# Fitting an Antibody to an Archaeal Roadblock/LAMTOR2 Protein

An arginine near the target's N terminus reached in among the aspartates of the starting antibody's light-chain CDR-L1 loop. The target was an archaeal Roadblock/LAMTOR2 domain-containing protein, and the binder was an antibody Fv. All structures and binding outcomes described here were computed, not measured.

Target sequence: MSSRKSTKVALEEILLELEKSDPDIEASALVRRDGLIMAAALPEGIDKTLVAAMTAAVLNIGSRALEELKRGSLKELLVRGENGLICIMRATSDSVLSTIVRSEANIGLVLVEMRKAVQKISQILT

Starting design: VH: EVQLVESGGGLVQPGRSLRLSCTTSGFTFSNKVISWFRQAPGKGLEWVGFILSYDGKVTAEYAAFVKGRFTISRDDSRSIAYLQMTSLKPEDTAVYYCSRVNGVFDGIAYWGQGTLVTVSS VL: DILMTQTPLSLSVTPGQPASISCKSSQSLLDDDGYIDLYWYLQKPGQSPQLLIYEVSNRASGVPERFSGSGSGTDFTLKIRRVEAEDVGVYYCMQTFSDSDTFGQGTKVEIK

The two are predicted to dock like this:
């Protein structure tokens, strides 16, 4: 196994731990700003390429809005729909942690667990 | 600043053993991939292997030409990686480098200055 | 193991002229996640290797804009738009797609 793929396995273990910490977290992925996936823990049938591309698109729009309105660098972004949420949190300067979350989730608790995961991810990547 | 310094090279006879050290500073050593490369005199670069330690689990991979003879290990408390070489052959003669390679994740890959191992009668 | 073949193996360039180095892999380096695990290194005389290009075309930090990488699948190219004296050394392509990292043979670049 290459060193990149071995690092990917370690990142996937962090994502699986995150999902186990809160049953309302249904899926997670670590995504680069350019839309490439770094690691994923997704249910069968979910297209990881699509998740990564959509996460990057949403991130870039949110980041641009914050920049234009002089609100600083993006830290977190929440997209709430009728049937759940997408939570995006900065992991490194060029990557984000993305989660798919059930509607009834306690978002405060989800964000706490995401911050813990980001800290572990950052230790590997920086 | 990030530094990696190799040590422990020297002249050894075929069939003997030698342990190289990679002393690191300027970054958080734990959870990082540390790689070993080598370069025979006048020749190109070759990968030797890597070690990753995460959450108490250790993963190491080796090039086929050293598998079973070389072992990579690490001491996170001292921020040192090791390359234990056994059953050395003349074709193992090379400058050995340790590195922190950031392949897919951006950043400058950091290389030590190298340490020469000469395997000769 | 994936064989990496560089051409040419030696290149003598007048300062200010372009240089181009080809690297071919024995199989595609494109993985399931869309990464192409192809890298370029420069080893200047008497120095350790240094990363120039990661993932085909991204310049590493501090690498001048005169360096560019391109390619896909199995065919990759490093270009130096205007060679300078400090660009002398041996250039290597490397893949990390397989279980074993492998380098090309190296291309020695010299100034005329």
């Amino acid at each position: 196994m290459s060193s990149r793929k071995s690092t990917k396995v370690a990142l996937e273990e962090i994502l699986l731990e995150l999902e186990k910490s809160d049953p309302d977290i249904e899926a997670s992925a670590l995504v680069r700003r350019d839309g490439l996936i770094m690691a994923a823990a997704l249910p069968e049938g979910i297209d990881k390429t699509l998740v990564a591309a959509m996460t990057a698109a949403v991130l870039n729009i949110g980041s641009r809005a914050l920049e234009e309105l002089k609100r600083g660098s993006l830290k977190e972004l929440l997209v709430r729909g009728e049937n759940g949420l997408i939570c995006i949190m900065r992991a490194t300067s060029d990557s984000v942690l993305s989660t798919i979350v059930r509607s009834e989730a306690n978002i405060g608790l989800v964000l706490v667990e995401m911050r813990k995961a980001v800290q572990k991810i950052s230790q590997i990547l920086t | 600043e990030v530094q990696l310094v190799e040590s422990g090279g020297g002249l050894v006879q075929p069939g003997r053993s030698l342990r190289l050290s990679c002393t690191t500073s300027g970054f958080t050593f734990s959870n990082k991939v540390i790689s070993w490369f080598r370069q025979a005199p006048g020749k190109g670069l070759e990968w030797v292997g890597f070690i990753l330690s995460y959450d108490g689990k250790v993963t190491a991979e080796y090039a086929a030409f050293v598998k079973g003879r070389f072992t990579i290990s690490r001491d996170d408390s001292r921020s040192i990686a090791y390359l234990q070489m056994t059953s050395l052959k003349p074709e193992d003669t090379a400058v050995y480098y340790c590195s922190r390679v950031n392949g897919v994740f951006d950043g400058i890959a950091y290389w030590g200055q190298g340490t020469l191992v000469t395997v000769s009668s | 193991d994936i064989l990496m073949t560089q051409t040419p193996l030696s290149l003598s360039v007048t300062p200010g002229q372009p240089a181009s180095i080809s690297c071919k892999s024995s199989q595609s380096l494109l993985d399931d996640d869309g990464y192409i695990d192809l890298y370029w290194y420069l080893q200047k005389p008497g120095q350790s290797p240094q990363l120039l290009i990661y993932e085909v075309s991204n310049r590493a930090s501090g690498v001048p804009e005169r360096f560019s990488g391109s390619g896909s699948g199995t065919d990759f190219t490093l270009k130096i738009r205007r060679v300078e004296a400090e660009d002398v050394g041996v250039y290597y392509c490397m893949q990390t797609f397989s279980d074993s990292d492998t380098f090309g043979q190296g291309t020695k670049v010299e100034i005329k």

Numbering runs sequentially along each chain, without an antibody numbering scheme, and the arginine was target R4. Each mutant was built from and compared with the parent, the best design up to that point.

## 1. Light-chain position 31

Following the edit of light-chain D to Y at position 31, the binder was predicted to bind far more weakly. In CDR-L1, D31 had formed a salt bridge with target R4. The tyrosine could not be placed reliably, so the lost charge pairing was only a plausible cause. The parent was kept.

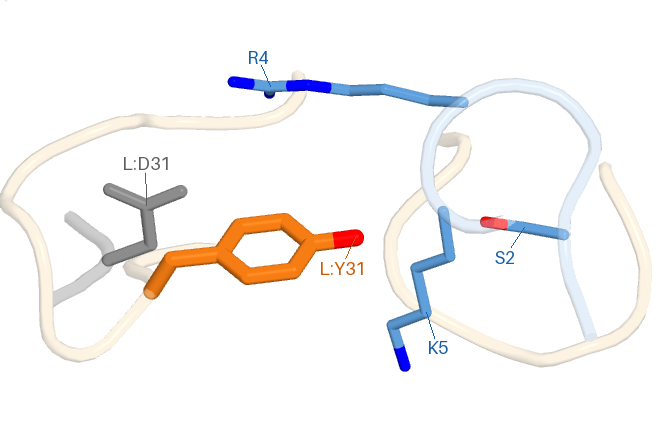
Light-chain D to Y at position 31 beside target S2, R4 and K5, with the old side chain gray, the new one orange and the target blue. Dashes in these pictures mark polar contacts in a single prediction; a bond that most other predictions lack is treated as absent in the text.

## 2. Heavy-chain 104, light-chain 31 and 37

For heavy-chain V to I at position 104, with light-chain D to N at position 31 and D to Q at position 37, predicted affinity was essentially unaltered. Both neutral amides gave up salt bridges to target R4, while the CDR-H3 isoleucine left R4 for target K8, L11 and M38. New packing may have offset the lost charges. The parent stayed.

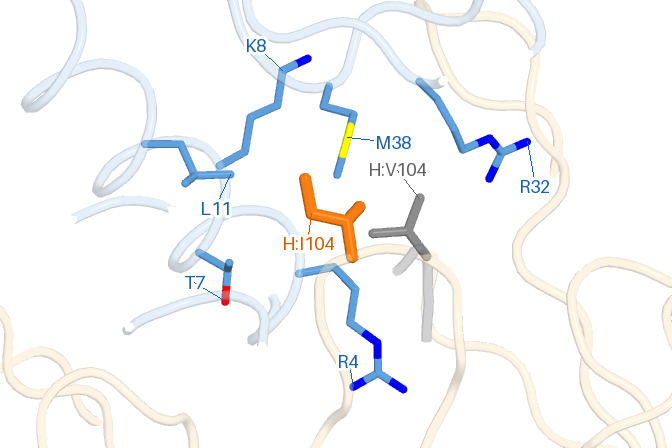
Heavy-chain V to I at position 104, with target R4, K8, L11 and M38.

## 3. Heavy-chain 104 and 105, light-chain 37

Once heavy-chain V to Y at position 104 and F to R at position 105 joined light-chain D to W at position 37, modelled binding loosened. The tyrosine lay against target T7, K8 and M38. However, the arginine traded packing with target T7, L11, M38 and L125 for likely repulsion from R32, and the tryptophan met target R4 without a salt bridge. The edits were dropped.

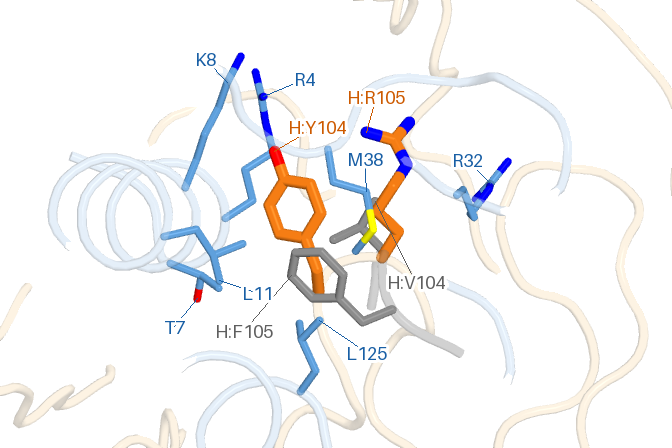
Heavy-chain V to Y at position 104 and F to R at position 105 near target R32 and M38, with the old binder overlaid on the new pose.

## 4. Heavy-chain 100 and 105, light-chain 97

Following heavy-chain R to W at position 100 and F to L at position 105, plus light-chain F to L at position 97, predicted binding was about as strong as before. The tryptophan found no stable partner, and light-chain L97 made a backbone hydrogen bond to target K5. Heavy-chain L105 still touched target M38 and L125, suggesting that this nonpolar patch did not require a ring. The parent remained.

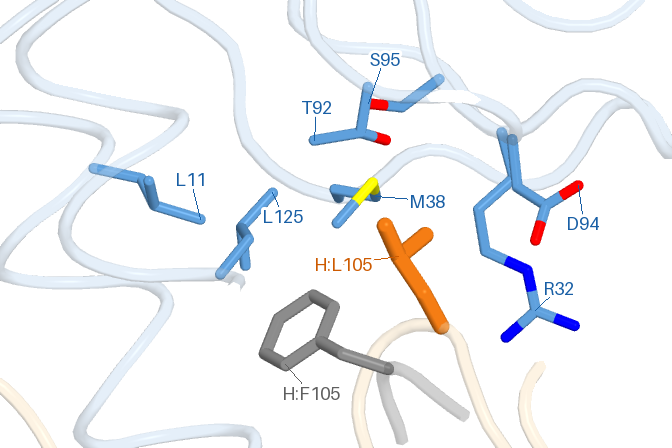
Heavy-chain F to L at position 105, with target M38, T92, D94 and L125.

## 5. Heavy-chain position 54

For heavy-chain Y to I at position 54, computed affinity hardly moved, and the parent was retained. This CDR-H2 residue lost target I14 but still covered A10 and I124, for which a smaller hydrophobic side chain apparently sufficed.

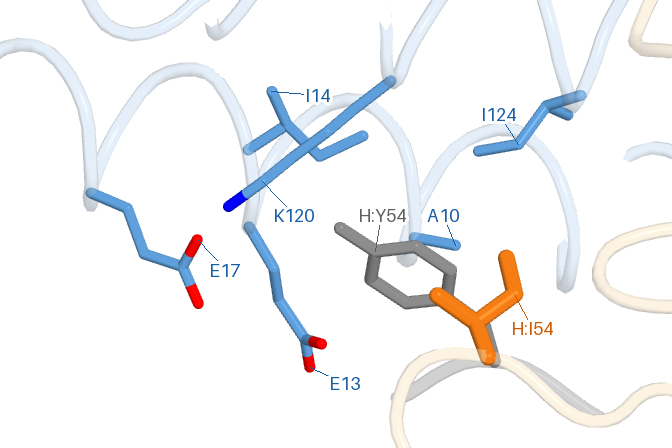
Heavy-chain Y to I at position 54, with target A10, I14 and I124.

## 6. Light-chain position 35

Once light-chain Y became F at position 35, the binder was expected to bind much as before. This CDR-L1 ring stayed against target R4, L36 and I37, losing contact with R32 and a hydrogen bond to the I37 backbone. The hydroxyl thus seemed dispensable, though the parent kept its tyrosine.

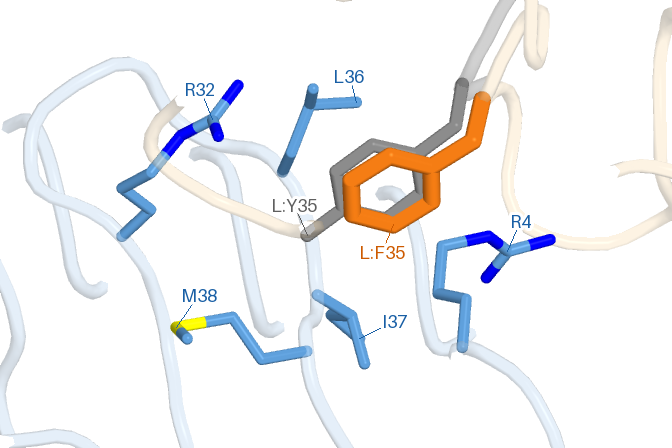
Light-chain Y to F at position 35, with target R4, R32, L36 and I37.

## 7. Heavy-chain position 104

Following heavy-chain V to T at position 104, predicted binding held about level. Threonine is more polar than valine but similarly shaped, which probably let it rest against target R4 in the same way. The edit was not carried forward.

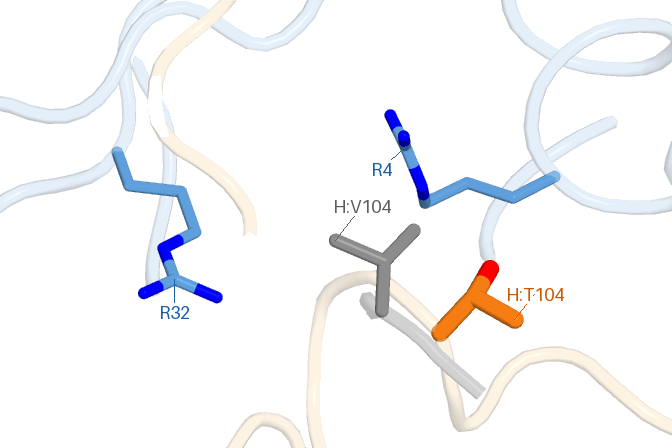
Heavy-chain V to T at position 104, with target R4 and R32.

## 8. Light-chain position 33

For light-chain D to T at position 33, predicted affinity was compromised. Threonine preserved the contact with target I37 but not the salt bridges to K8 and K48, and nearby light-chain Y35 lost its hold on target I37. The lysines appeared to favor an acidic partner, and the parent was kept.

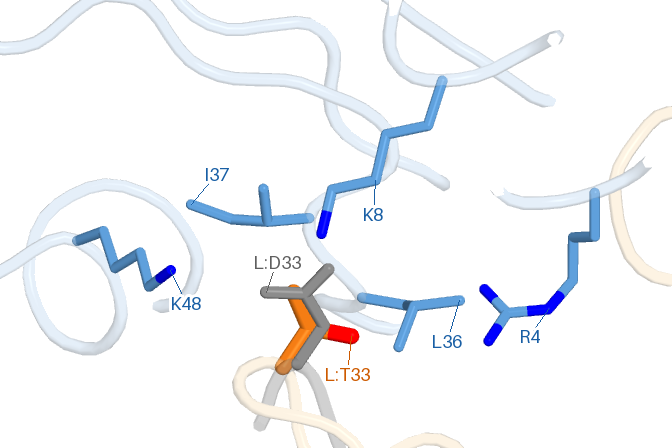
Light-chain D to T at position 33, with target K8, I37 and K48.

## 9. Heavy-chain position 31

Once heavy-chain N became G at position 31, the binder was predicted to bind more tightly. This CDR-H1 position surrendered a hydrogen bond to target Q123 and only grazed I124. Meanwhile, heavy-chain K32 settled against target I124, and heavy-chain K57 against target E13. Removing the side chain may have let the neighboring loops fit better. This mutant became the parent.

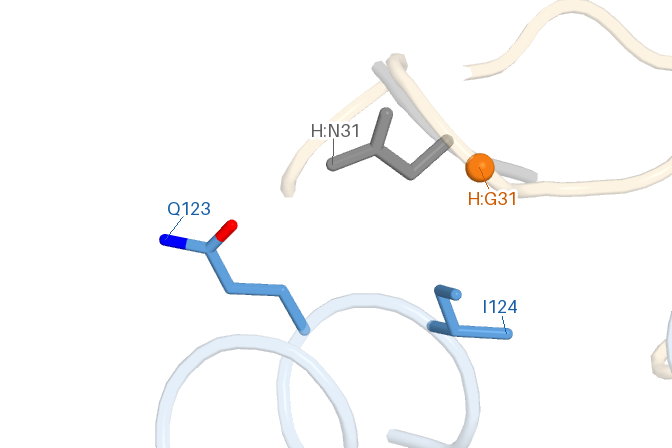
Heavy-chain N to G at position 31, with target Q123 and I124.

## 10. Heavy-chain 103, light-chain 35 and 99

Following heavy-chain G to Y at position 103, with light-chain Y to Q at position 35 and D to I at position 99, modelled binding was far weaker. The new tyrosine made a backbone hydrogen bond to target K5. Glutamine kept the bond to target I37 but none of the old ring's packing, and isoleucine let go of target M1. No single cause could be isolated, and the mutant was discarded.

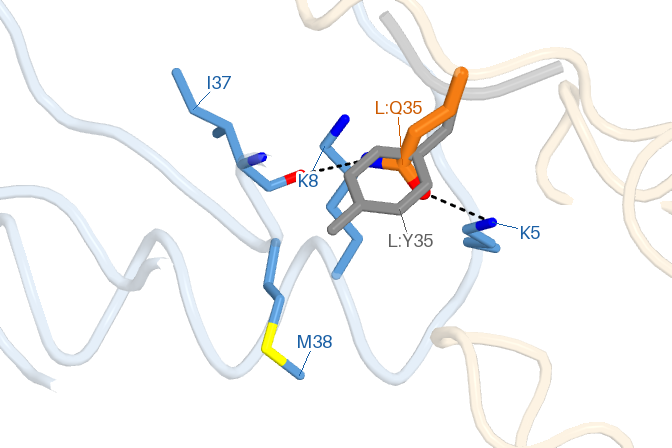
Light-chain Y to Q at position 35 near target K8, I37 and M38, with the old binder overlaid on the new pose.

## 11. Heavy-chain 50, light-chain 31 and 35

For heavy-chain F to L at position 50, with light-chain D to P at position 31 and Y to I at position 35, predicted affinity was severely compromised. The CDR-H2 leucine no longer reached target S6, proline removed a salt bridge to target R4, and isoleucine lost target I37. Proline may also have strained CDR-L1. The parent stood.

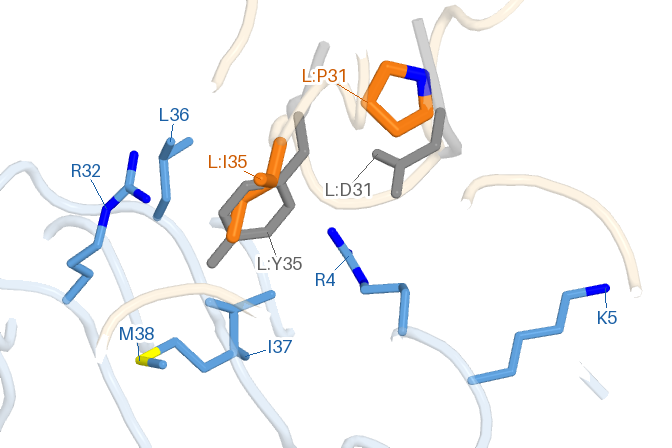
Light-chain Y to I at position 35 and D to P at position 31, with target R4, R32, L36 and I37.

## 12. Light-chain position 35

Once light-chain Y became E at position 35, computed binding was far looser. Glutamate formed salt bridges with target R4 and K8 but abandoned the ring's contacts with R32, L36 and I37. Since phenylalanine had been tolerated, aromatic packing seemed more valuable here than added charge pairs. The parent was retained.

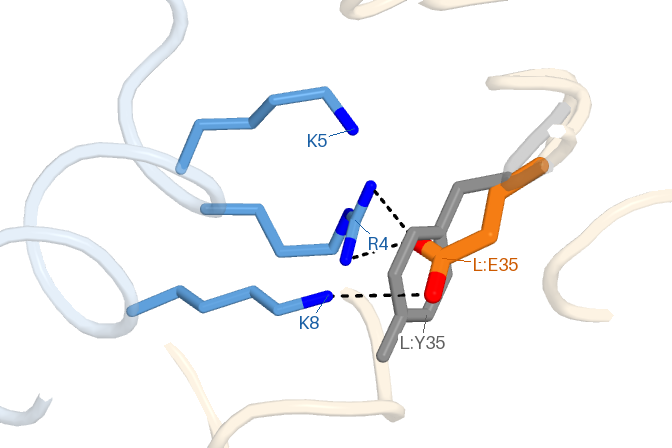
Light-chain Y to E at position 35 near target R4, K5 and K8, with the old binder overlaid on the new pose.

## 13. Heavy-chain 31, light-chain 55 and 97

Following heavy-chain G to A at position 31, with light-chain E to V at position 55 and F to Y at position 97, the binder was expected to bind far more weakly. Alanine leaned on target I124 and tyrosine gained a backbone hydrogen bond to target K5, but valine erased the CDR-L2 salt bridge to target R32. That loss was a plausible contributor, never tested alone. The edits were dropped.

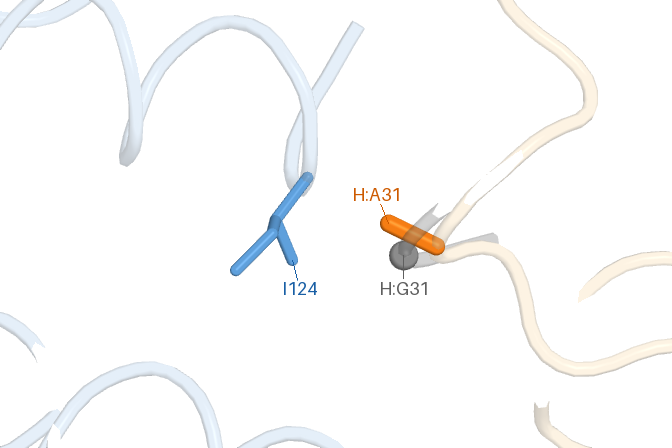
Heavy-chain G to A at position 31, with target I124.

## 14. Light-chain position 101

For light-chain D to Y at position 101, predicted affinity improved. The CDR-L3 aspartate had made no lasting contact, whereas tyrosine hydrogen-bonded to target S3. Its longer reach probably put an idle position to work. This mutant became the parent.

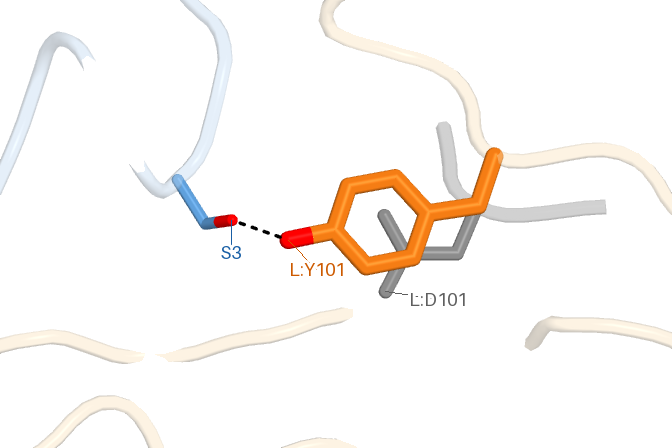
Light-chain D to Y at position 101, with target S3.

## 15. Heavy-chain 33 and 52, light-chain 37

Once heavy-chain V to F at position 33 and L to I at position 52 joined light-chain D to E at position 37, modelled binding loosened sharply. Glutamate preserved the salt bridge to target R4. Phenylalanine touched target S6 as well as S3, but isoleucine lost S6, and heavy-chain F50 lost target S2 and S3. The new ring may have crowded its neighbors. The parent stayed.

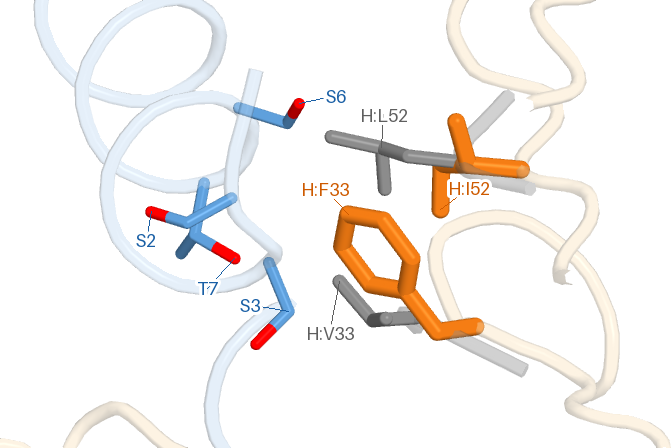
Heavy-chain V to F at position 33 and L to I at position 52, with target S2, S3, S6 and T7.

## 16. Heavy-chain 52, 103 and 105

Following heavy-chain L to F at position 52, G to A at position 103 and F to N at position 105, the binder was predicted to bind more strongly. Where leucine had met only target S6, phenylalanine also covered T7, A10 and I124. Alanine turned a glancing contact with target L125 into packing against T7, I124 and L125. Asparagine exchanged contacts with target R32 and D94 for a backbone hydrogen bond to R4. Fuller coverage of the target's helices may have helped, though no edit was isolated. All three were kept.

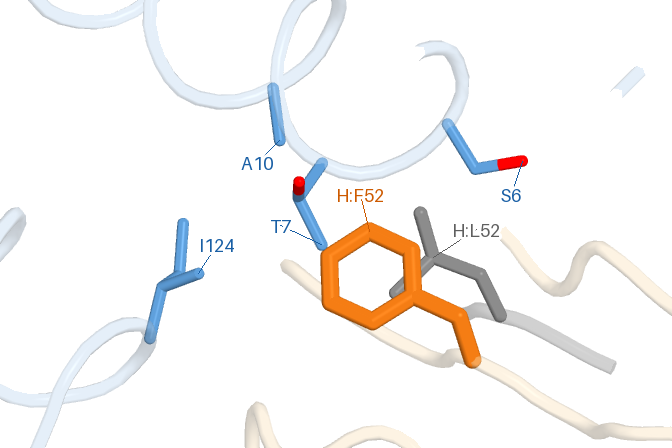
Heavy-chain L to F at position 52, with target S6, T7, A10 and I124.

## The resulting design

Mutant 16 was the best overall, combining its edits with heavy-chain G31 and light-chain Y101. Its predicted binding was far better than the starting design's, and its interface was modelled with confidence.

Final design: VH: EVQLVESGGGLVQPGRSLRLSCTTSGFTFSGKVISWFRQAPGKGLEWVGFIFSYDGKVTAEYAAFVKGRFTISRDDSRSIAYLQMTSLKPEDTAVYYCSRVNAVNDGIAYWGQGTLVTVSS VL: DILMTQTPLSLSVTPGQPASISCKSSQSLLDDDGYIDLYWYLQKPGQSPQLLIYEVSNRASGVPERFSGSGSGTDFTLKIRRVEAEDVGVYYCMQTFSDSYTFGQGTKVEIK

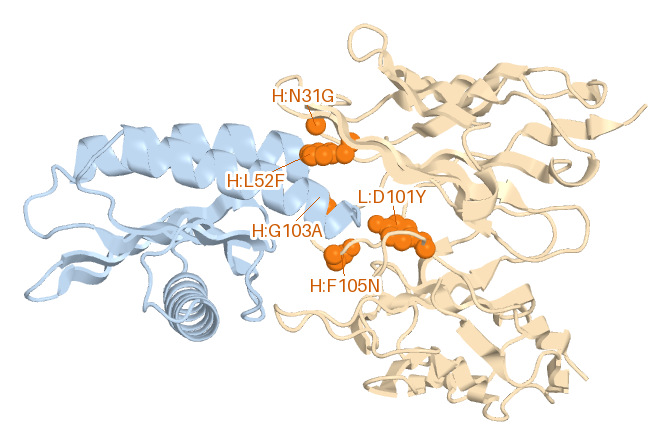
The final complex, with the target pale blue, the binder pale orange and side chains that differ from the start as orange spheres.

## What this target wants

On the light chain, the predictions favored acidic residues facing the target's basic patch: D33 for target K8 and K48, D37 for target R4, and E55 for target R4 and R32. They also favored an aromatic ring at position 35, against target L36 and I37, and a tyrosine at 101 reaching target S3.

On the heavy chain, they favored glycine at 31 and, as a set, F52, A103 and N105, with nonpolar side chains covering target T7, A10, I124 and L125. Position 54 tolerated isoleucine, and 104 tolerated threonine.

The predictions argued against tyrosine at light-chain 31, threonine in place of the acid at light-chain 33, and giving up the ring at light-chain 35, even for new salt bridges. On the less certain evidence of combined edits, they also disfavored a positive charge beside target R32, removal of light-chain E55, and extra bulk at heavy-chain 33.